# A helical minibinder at the surface of a UPF0149 family protein

The target was a UPF0149 family protein from a Gammaproteobacteria bacterium. All structures and binding effects described here were computed, and none was measured.

Target sequence: MNLGYIEVEQTLKLYESDVDPACFHGMLSGLICAGVEEDEIDDWLPTLFSDRFMPQSDYERFAEDVLLVFQSLRAELDQDGFGFEILLPDDENSLDYRVGKMGSWCRGYLLAFLDYAETARESLPDDCAEFIGDVEQIVDIEIDDDEPDEILDESFVMLEEHLRVGVQLVYEHLNPLQHD

Starting binder: MEDEDDRRERLRESKEFVRDLTRNFTRRIRRDGKWGREDARRALTIFYRAQRKVFWDILAVLLKKLRR

This is the structural model for those sequences.
């Protein structure tokens, strides 16, 4: 399934979820880094609707869509081409909006990873623990419109790449190839 | 508005450049050697550390908004 920000947003609104697409994608990324398997997603899914009731048939359809996104995301992390991308609004949106959603992505990542990772934070490999701290710094980030646009743009691109590389790093360290 | 179209194109070019650096580093190492997944992880760690060295400079640019 091809993942589009607007398409995910429409799906989340249809099922009256409290999260935006960036937060949703961040949560899935955190689950995958933590080693959550496809058959364990059912434990997490209800957290998207903590204050709402959903008919069973709607829940089952939503769960199927989430599973497809989960599988696609994990496949991106397993590919040699470094295909993993974080889900943000496209560049037709303002930088302020995209930066805010980058923070939302980071919030989702932290909530899922820290809740589901079996390795205690103090026992993570140093680079992984360092990356988690970096993600915490980005959660409430805002840009200064007084900085030159070129500087802000370059900073955004570098932060986005840092997140991509860091997620891949955590995934590789916590999910080695021996059949775990 | 015309500035936004030019800015958008510059953003896309910067993104492509950065993506190419990451891809070429990781792919080049695997292509030339008989590296397994563990060796690729070490190479990724080296690249991560290099990229992170500028991370705090990047945050300082963006964190100015949070302090106002």
């Amino acid at each position: 399934m091809n993942l589009g920000y607007i398409e995910v947003e429409q799906t989340l609104k249809l099922y009256e979820s409290d999260v935006d697409p960036a937060c949703f994608h961040g949560m899935l990324s955190g689950l995958i880094c933590a080693g959550v398997e496809e058959d364990e997603i059912d434990d997490w899914l209800p957290t998207l609707f903590s204050d709402r009731f959903m008919p069973q048939s709607d829940y089952e359809r939503f769960a199927e869509d989430v599973l497809l996104v989960f599988q696609s995301l994990r496949a991106e992390l397993d590919q040699d081409g470094f295909g993993f991308e974080i889900l943000l609004p496209d560049d037709e949106n303002s930088l302020d909006y995209r930066v805010g959603k980058m923070g939302s992505w980071c919030r989702g990542y932290l909530l899922a990873f820290l809740d589901y990772a079996e390795t205690a934070r103090e026992s993570l490999p140093d680079d992984c623990a360092e990356f988690i701290g970096d993600v915490e710094q980005i959660v409430d980030i805002e840009i200064d419109d007084d900085e030159p646009d070129e500087i802000l743009d370059e900073s955004f691109v570098m932060l986005e790449e840092h997140l991509r590389v860091g997620v891949q790093l955590v995934y590789e360290h916590l999910n080695p190839l021996q059949h775990d | 508005m015309e500035d936004e179209d030019d800015r958008r194109e510059r953003l896309r070019e910067s993104k492509e450049f950065v993506r190419d650096l990451t891809r070429n580093f990781t792919r080049r190492i695997r292509r030339d050697g008989k590296w397994g997944r563990e060796d690729a992880r070490r190479a990724l760690t080296i690249f991560y550390r290099a990229q992170r060295k500028v991370f705090w400079d990047i945050l300082a640019v963006l964190l100015k908004k949070l302090r106002r």

The 68-residue binder laid two helices against an acidic surface with nonpolar patches. Helix 1 offered mainly basic side chains to target carboxylates. Helix 2 set Tyr48 against target Phe131 and His162, and Phe55 against target Ile138 and Leu159, with Arg52 forming salt bridges between them.

Each mutant was made from, and compared with, the best design so far, called the reference. Residues numbered above 68 belong to the target, and all others named belong to the binder.

## p.Ser14Thr + p.Lys15Phe + p.Ala40Arg

In helix 1, Ser14 grazed target Val157 and Lys15 paired with Glu160. Ala40, in helix 2, had no lasting partner. Following these changes, the binder was predicted to bind more tightly, and it became the reference.

Phe15 lay against target Ile151, Glu154, Ser155 and Met158. Arg40 formed a salt bridge with Glu172 and hydrogen bonds to the backbone of Gln79 and Asp80, while Thr14 made no steady contact. Both the ring's nonpolar surface and the new charge pair may have helped.

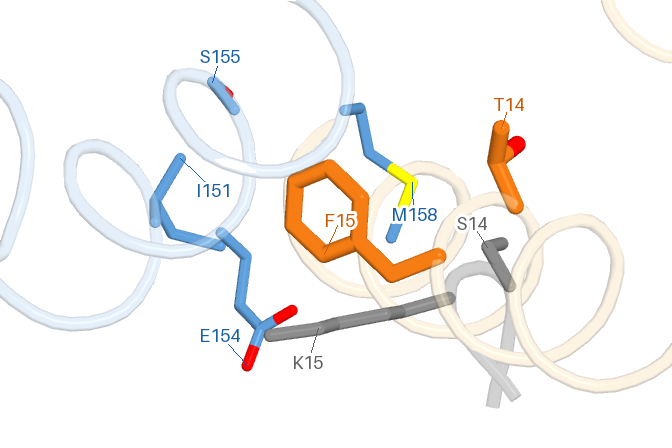
p.Lys15Phe + p.Ser14Thr near target Ile151, Glu154 and Met158, with old side chains in gray (overlaid on the new pose), new ones in orange and target residues in blue. Throughout, dashed lines are the polar contacts of just the one model drawn; only those that persist from model to model count as bonds in the text.

## p.Leu11Val + p.Phe47His + p.Leu62Phe

Leu11 of helix 1 brushed target Ile151. In helix 2, Phe47 met Val165, and Leu62 met Ser155 and Leu159. Predicted affinity improved, and all three changes were carried forward.

Val11 settled against Ile151 and His47 kept Val165. Phe62 retained the leucine's partners and added Ile141, Leu152, Phe156 and a main-chain hydrogen bond with Glu142. Fuller occupation of this hydrophobic pocket was a plausible cause, although not tested alone.

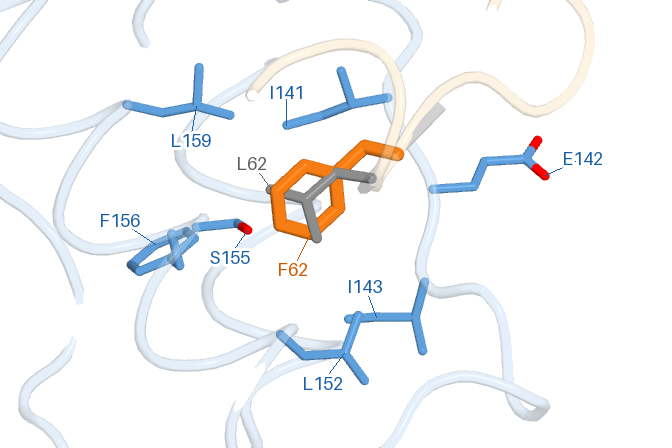
p.Leu62Phe among target Ile141, Leu152, Phe156 and Leu159.

## p.Thr22Val + p.Arg37Leu + p.Val61Leu

Thr22 of helix 1 hydrogen-bonded to target Glu161. At opposite ends of helix 2, Arg37 touched Leu177, and Val61 touched Ile151 and Ser155. The mutant's modelled affinity came out far behind the reference.

Val22 lacked the bonding hydroxyl, Leu37 added His179, and Leu61 exchanged its partners for charged Glu147. Poorer packing around Ile151, which also lost binder Val11 and Arg12, may have contributed.

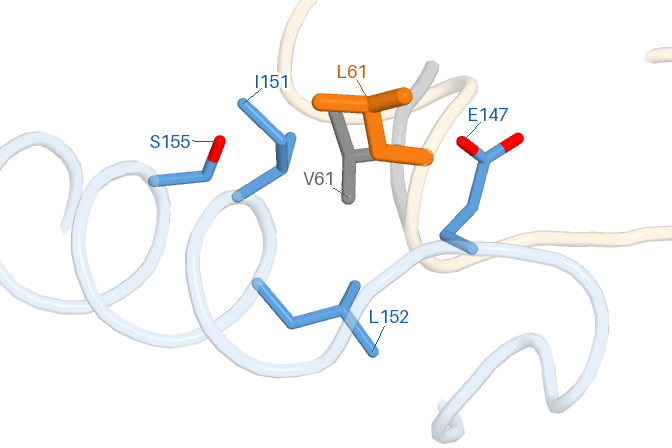
p.Val61Leu beside target Glu147, Ile151 and Ser155.

## p.Arg49Glu + p.Arg52Leu + p.Ile58Tyr

Along helix 2, Arg49 paired with target Asp127, Arg52 paired with Glu130 and Asp134, and Ile58 rested on Ser155, Met158 and Leu159. The computed verdict was a loss.

Tyr58 kept the same neighbours, but Leu52 touched only Glu130, and Glu49 placed a negative charge beside Asp127. Lost salt bridges and added repulsion offered a likely explanation.

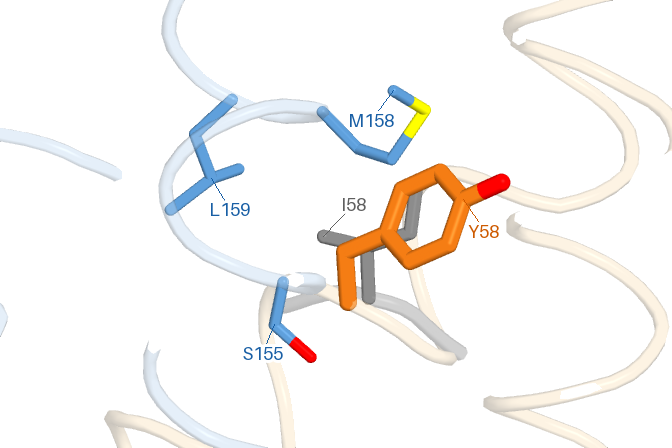
p.Ile58Tyr against target Ser155, Met158 and Leu159.

## p.Phe15Met + p.Phe25Leu + p.Arg67Lys

In helix 1, Phe15 covered target Glu154, Val157 and Met158, and Phe25 met Phe82. In the tail, Arg67 paired with Asp144 and Glu147. With these changes, the binder was expected to bind much less tightly.

Met15 lost Val157, Leu25 left Phe82, and Lys67 only skimmed Glu147. Removing two broad rings and the tail's salt bridges probably had a cumulative cost.

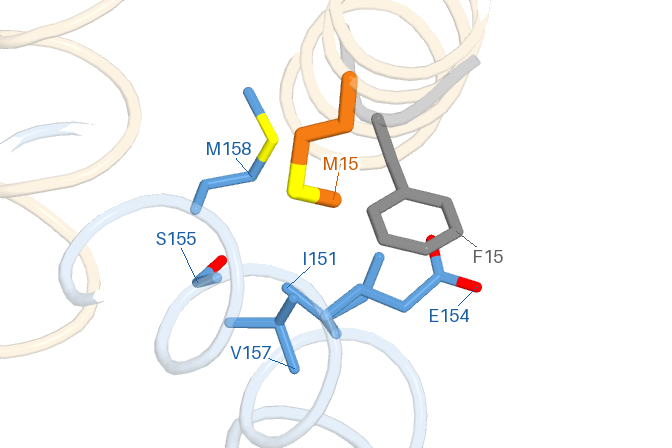
p.Phe15Met beside target Glu154, Val157 and Met158.

## p.Tyr48Met + p.Phe55Val + p.Lys64Arg

Tyr48, midway along helix 2, hydrogen-bonded to target Glu130 and the Phe131 backbone. Phe55 touched Asp134, Ile138, Leu159 and His162, and Lys64 in the tail paired with Asp144. Predicted affinity was severely compromised.

Met48 preserved much of the packing but neither hydrogen bond, Val55 reached only His162, and Arg64 moved to Glu142 without a salt bridge. Any of these losses could have mattered.

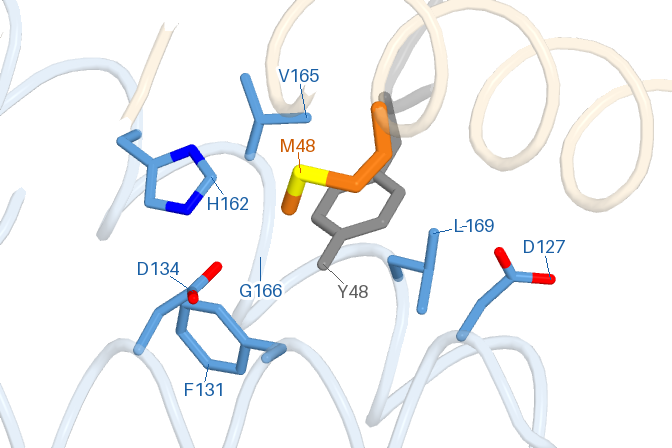
p.Tyr48Met among target Phe131, His162, Val165 and Leu169.

## p.Arg12Leu + p.Arg37Ser + p.Arg52Asn

Arg12 of helix 1 paired with target Glu150, Arg37 leaned on Leu177, and Arg52 bridged Glu130 and Asp134. Set against the reference, the mutant fell behind in computed affinity.

Leu12 still touched Glu150 and Ile151, Ser37 met His179, and Asn52 hydrogen-bonded to Glu130 but missed Asp134. Stripping positive charge from a binder facing so acidic a surface was probably unfavorable.

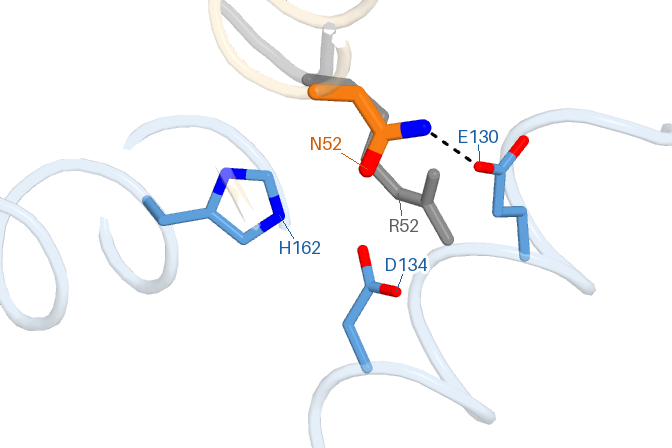
p.Arg52Asn near target Glu130, Asp134 and His162.

## p.Arg8Asn + p.Arg40Phe + p.Tyr48Arg

Arg8, early in helix 1, bonded to target Glu147 and the Asp146 backbone. Arg40 paired with Glu172, and Tyr48 filled the site lined by Phe131, His162, Gly166 and Leu169. The prediction was a loss of affinity.

Asn8 kept only Ile151, and Phe40 traded polar bonds for packing against Phe82, Gln168 and Glu172. Arg48 gained salt bridges to Glu130 and Asp134 but gave up much of the tyrosine's site. The new charge pairs apparently could not offset the combined losses.

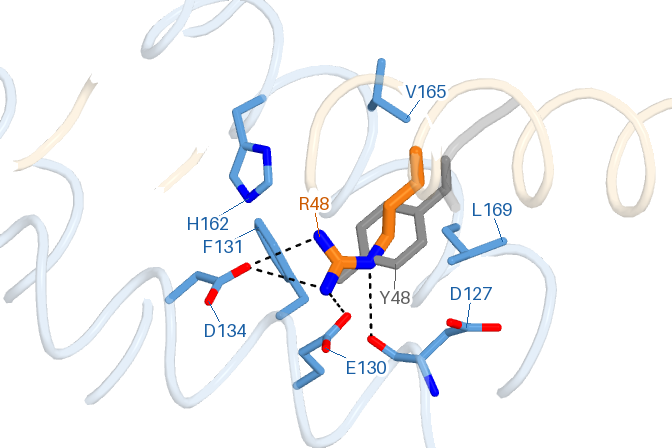
p.Tyr48Arg among target Glu130, Phe131, Asp134 and Val165.

## p.Arg49Gln + p.Arg52His + p.Phe55Met

Arg49 and Arg52 formed salt bridges across target Asp127, Glu130 and Asp134, beside the contacts of Phe55 with Ile138, Leu159 and His162. After these changes, the binder was predicted to bind about as tightly as the reference, which was retained.

Gln49 hydrogen-bonded to Asp127, His52 touched Glu130 and hydrogen-bonded to Asp134, and Met55 kept Leu159 and His162. Hydrogen bonds thus seemed able to replace salt bridges here. Unlike leucine or asparagine at position 52, histidine still reached both carboxylates.

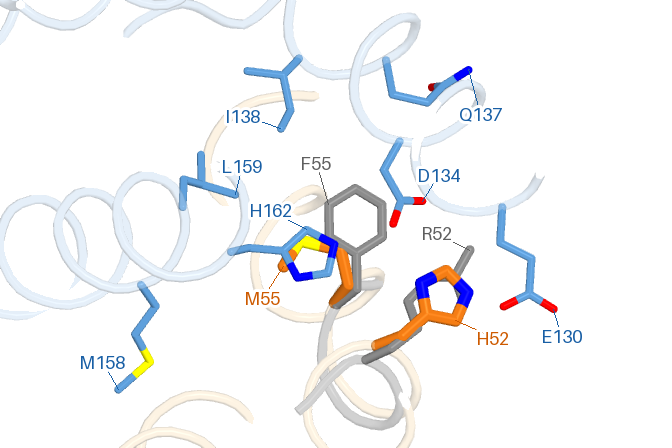
p.Phe55Met + p.Arg52His near target Glu130, Asp134, Leu159 and His162.

## p.Arg40Glu + p.Leu44Phe + p.Phe55His

Arg40 paired with target Glu172, and Leu44, one turn away, sat among Phe82, Gln168, Leu169 and Glu172. Phe55 covered Ile138 and Leu159. Modelled affinity was greatly reduced.

No reliable bound arrangement emerged, so contacts could not explain the result. Repulsion at Glu40, crowding at Phe44 and added polarity at His55 remained conjectures.

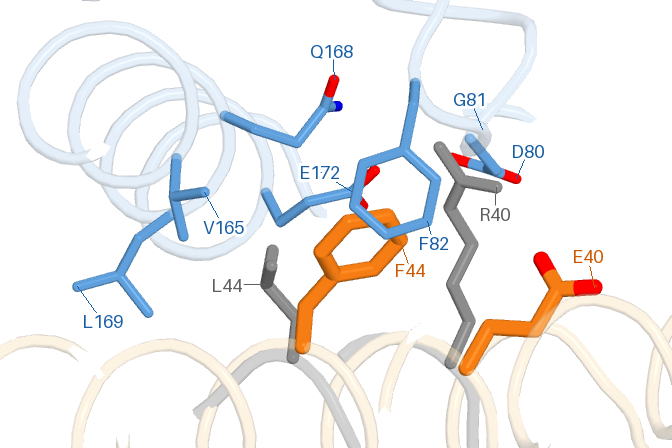
p.Arg40Glu + p.Leu44Phe with target Asp80, Phe82, Gln168 and Glu172.

## p.Lys34Gln + p.Leu44Ala + p.Phe55Leu

Lys34, in the connecting loop, had no stable partner. Leu44 reached from target Phe82 to Glu172, and Phe55 lay between Ile138 and His162. Predicted affinity came out roughly even, and the changes were not kept.

Gln34 grazed Asp80, Ala44 touched only Glu172, and Leu55 retained Asp134 and His162. Neither bulk at position 44 nor a ring at 55 appeared essential.

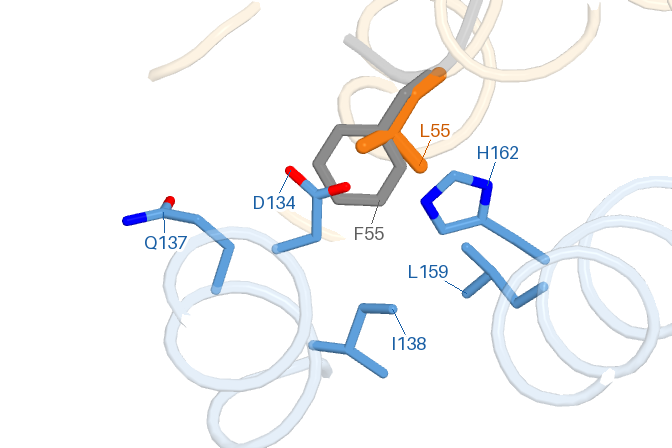
p.Phe55Leu beside target Asp134, Ile138 and His162.

## p.Thr14Ala + p.Leu44Val + p.Thr45Glu

In the reference, Thr14 touched target Met158, Leu44 contacted Phe82, Gln168, Leu169 and Glu172, and neighbouring Thr45 hydrogen-bonded to His173. The computed verdict was a gain, and this mutant became the reference.

Ala14 kept Met158, and Val44 kept Gln168 and Leu169. Glu45 preserved the hydrogen bond while also resting against Leu169 and His173, and binder Arg37 gained a salt bridge to Glu172. Glutamate's longer reach and this extra pairing may have helped, though no change was isolated.

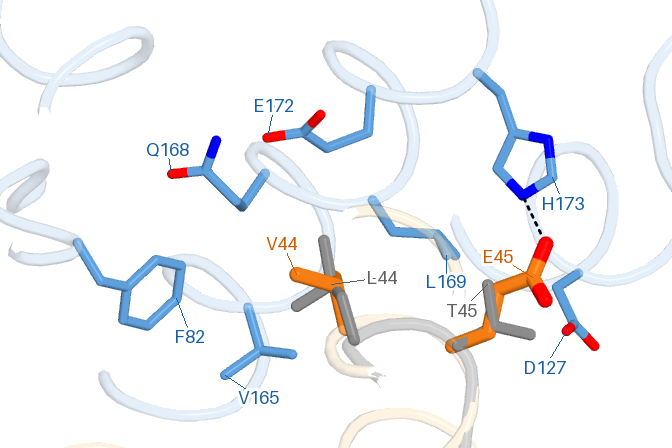
p.Leu44Val + p.Thr45Glu near target Gln168, Leu169 and His173.

## p.Ala14Pro + p.Phe15Tyr + p.Val18Ser

Ala14, Phe15 and Val18 converged from helix 1 on target Met158. Following these changes, binding was predicted to be far weaker.

Pro14 lost contact, Tyr15 lost Val157, and Ser18 set a polar group by Met158. Binder Arg8 also lost its bonds to Asp146 and Glu147. Proline may have distorted the helix, and the added hydroxyls may have suited the nonpolar patch poorly.

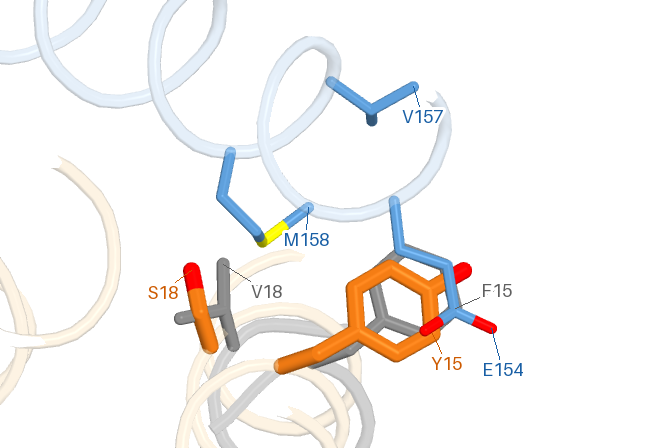
p.Phe15Tyr + p.Val18Ser against target Glu154, Val157 and Met158.

## p.Arg8Tyr + p.Phe25Leu + p.Arg37Glu

Arg8 held the target loop at Asp146 and Glu147, Phe25 met Phe82, and Arg37 now paired with Asp78 and Glu172. Computed affinity was compromised.

Tyr8 hydrogen-bonded to Glu147, Leu25 kept Phe82 this time, and Glu37 bonded to the Leu177 backbone. The loss of both arginines' salt bridges was a likely cost.

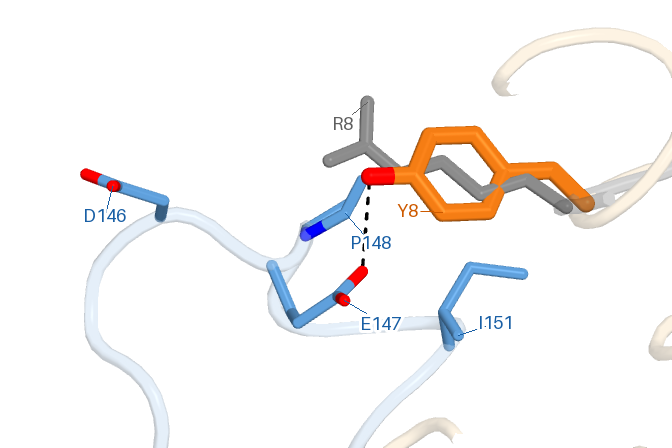
p.Arg8Tyr beside target Asp146, Glu147, Pro148 and Ile151.

## p.Arg8Gln + p.Arg12Glu + p.Phe15Ile

On successive turns of helix 1, Arg8 paired with target Glu147, Arg12 paired with Glu150, and Phe15 covered Glu154, Val157 and Met158. The mutant's predicted affinity trailed the reference by a wide margin.

Gln8 touched only Pro148 and Glu12 only Ile151, while Ile15 met Ile151 and Glu154. The helix probably suffered from losing charge pairing and nonpolar cover together.

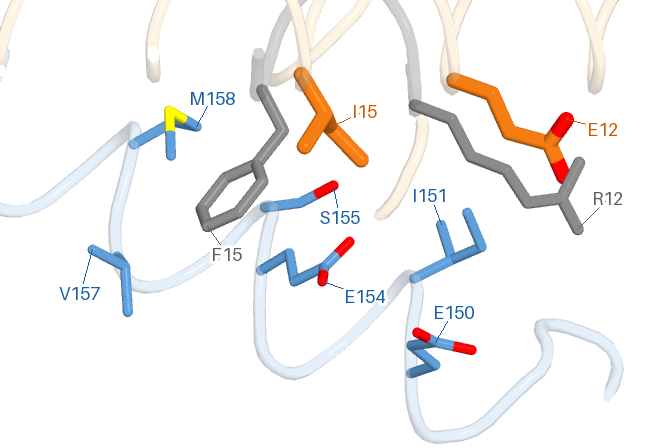
p.Phe15Ile + p.Arg12Glu near target Glu150, Ile151, Glu154 and Met158.

## The resulting design and the target's preferences

The best design was the reference established by p.Thr14Ala + p.Leu44Val + p.Thr45Glu. Relative to the start, it carried p.Leu11Val + p.Ser14Ala + p.Lys15Phe + p.Ala40Arg + p.Leu44Val + p.Thr45Glu + p.Phe47His + p.Leu62Phe. It was predicted to bind far better, through a confidently modelled interface.

Final binder: MEDEDDRRERVREAFEFVRDLTRNFTRRIRRDGKWGREDRRRAVEIHYRAQRKVFWDILAVFLKKLRR

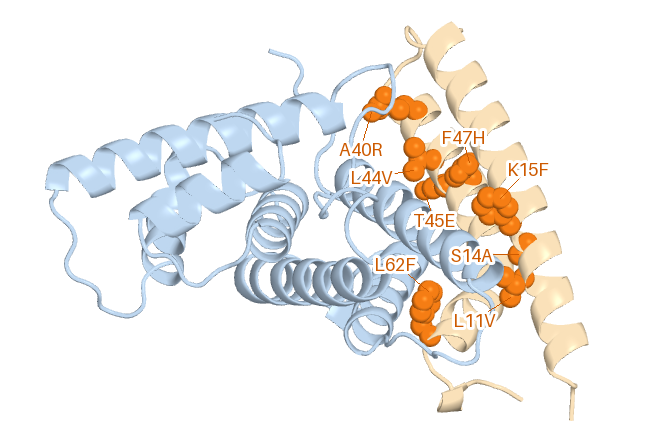
The final complex, with the target in pale blue, the binder in pale orange and side chains differing from the start as orange spheres.

Because changes came in groups, preferences at single positions remained inferences. The predictions favored aromatic anchors on the binder: Phe15 over target Val157 and Met158, Tyr48 packing and hydrogen-bonding by Phe131, and Phe62 between Ile141 and Phe156. Around these, they favored arginines at binder positions 8, 12, 37 and 40 facing target carboxylates, Val61 by Ile151, and Glu45 by His173.

They tolerated small nonpolar residues at 44, methionine or leucine at 55, and hydrogen-bonding replacements at 49 and 52 that kept the same acidic partners. They weighed against replacing Phe15 or Tyr48, placing proline within helix 1, using valine or histidine at 55, and introducing negative charge at 12, 37, 40 or 49, where the target was already acidic.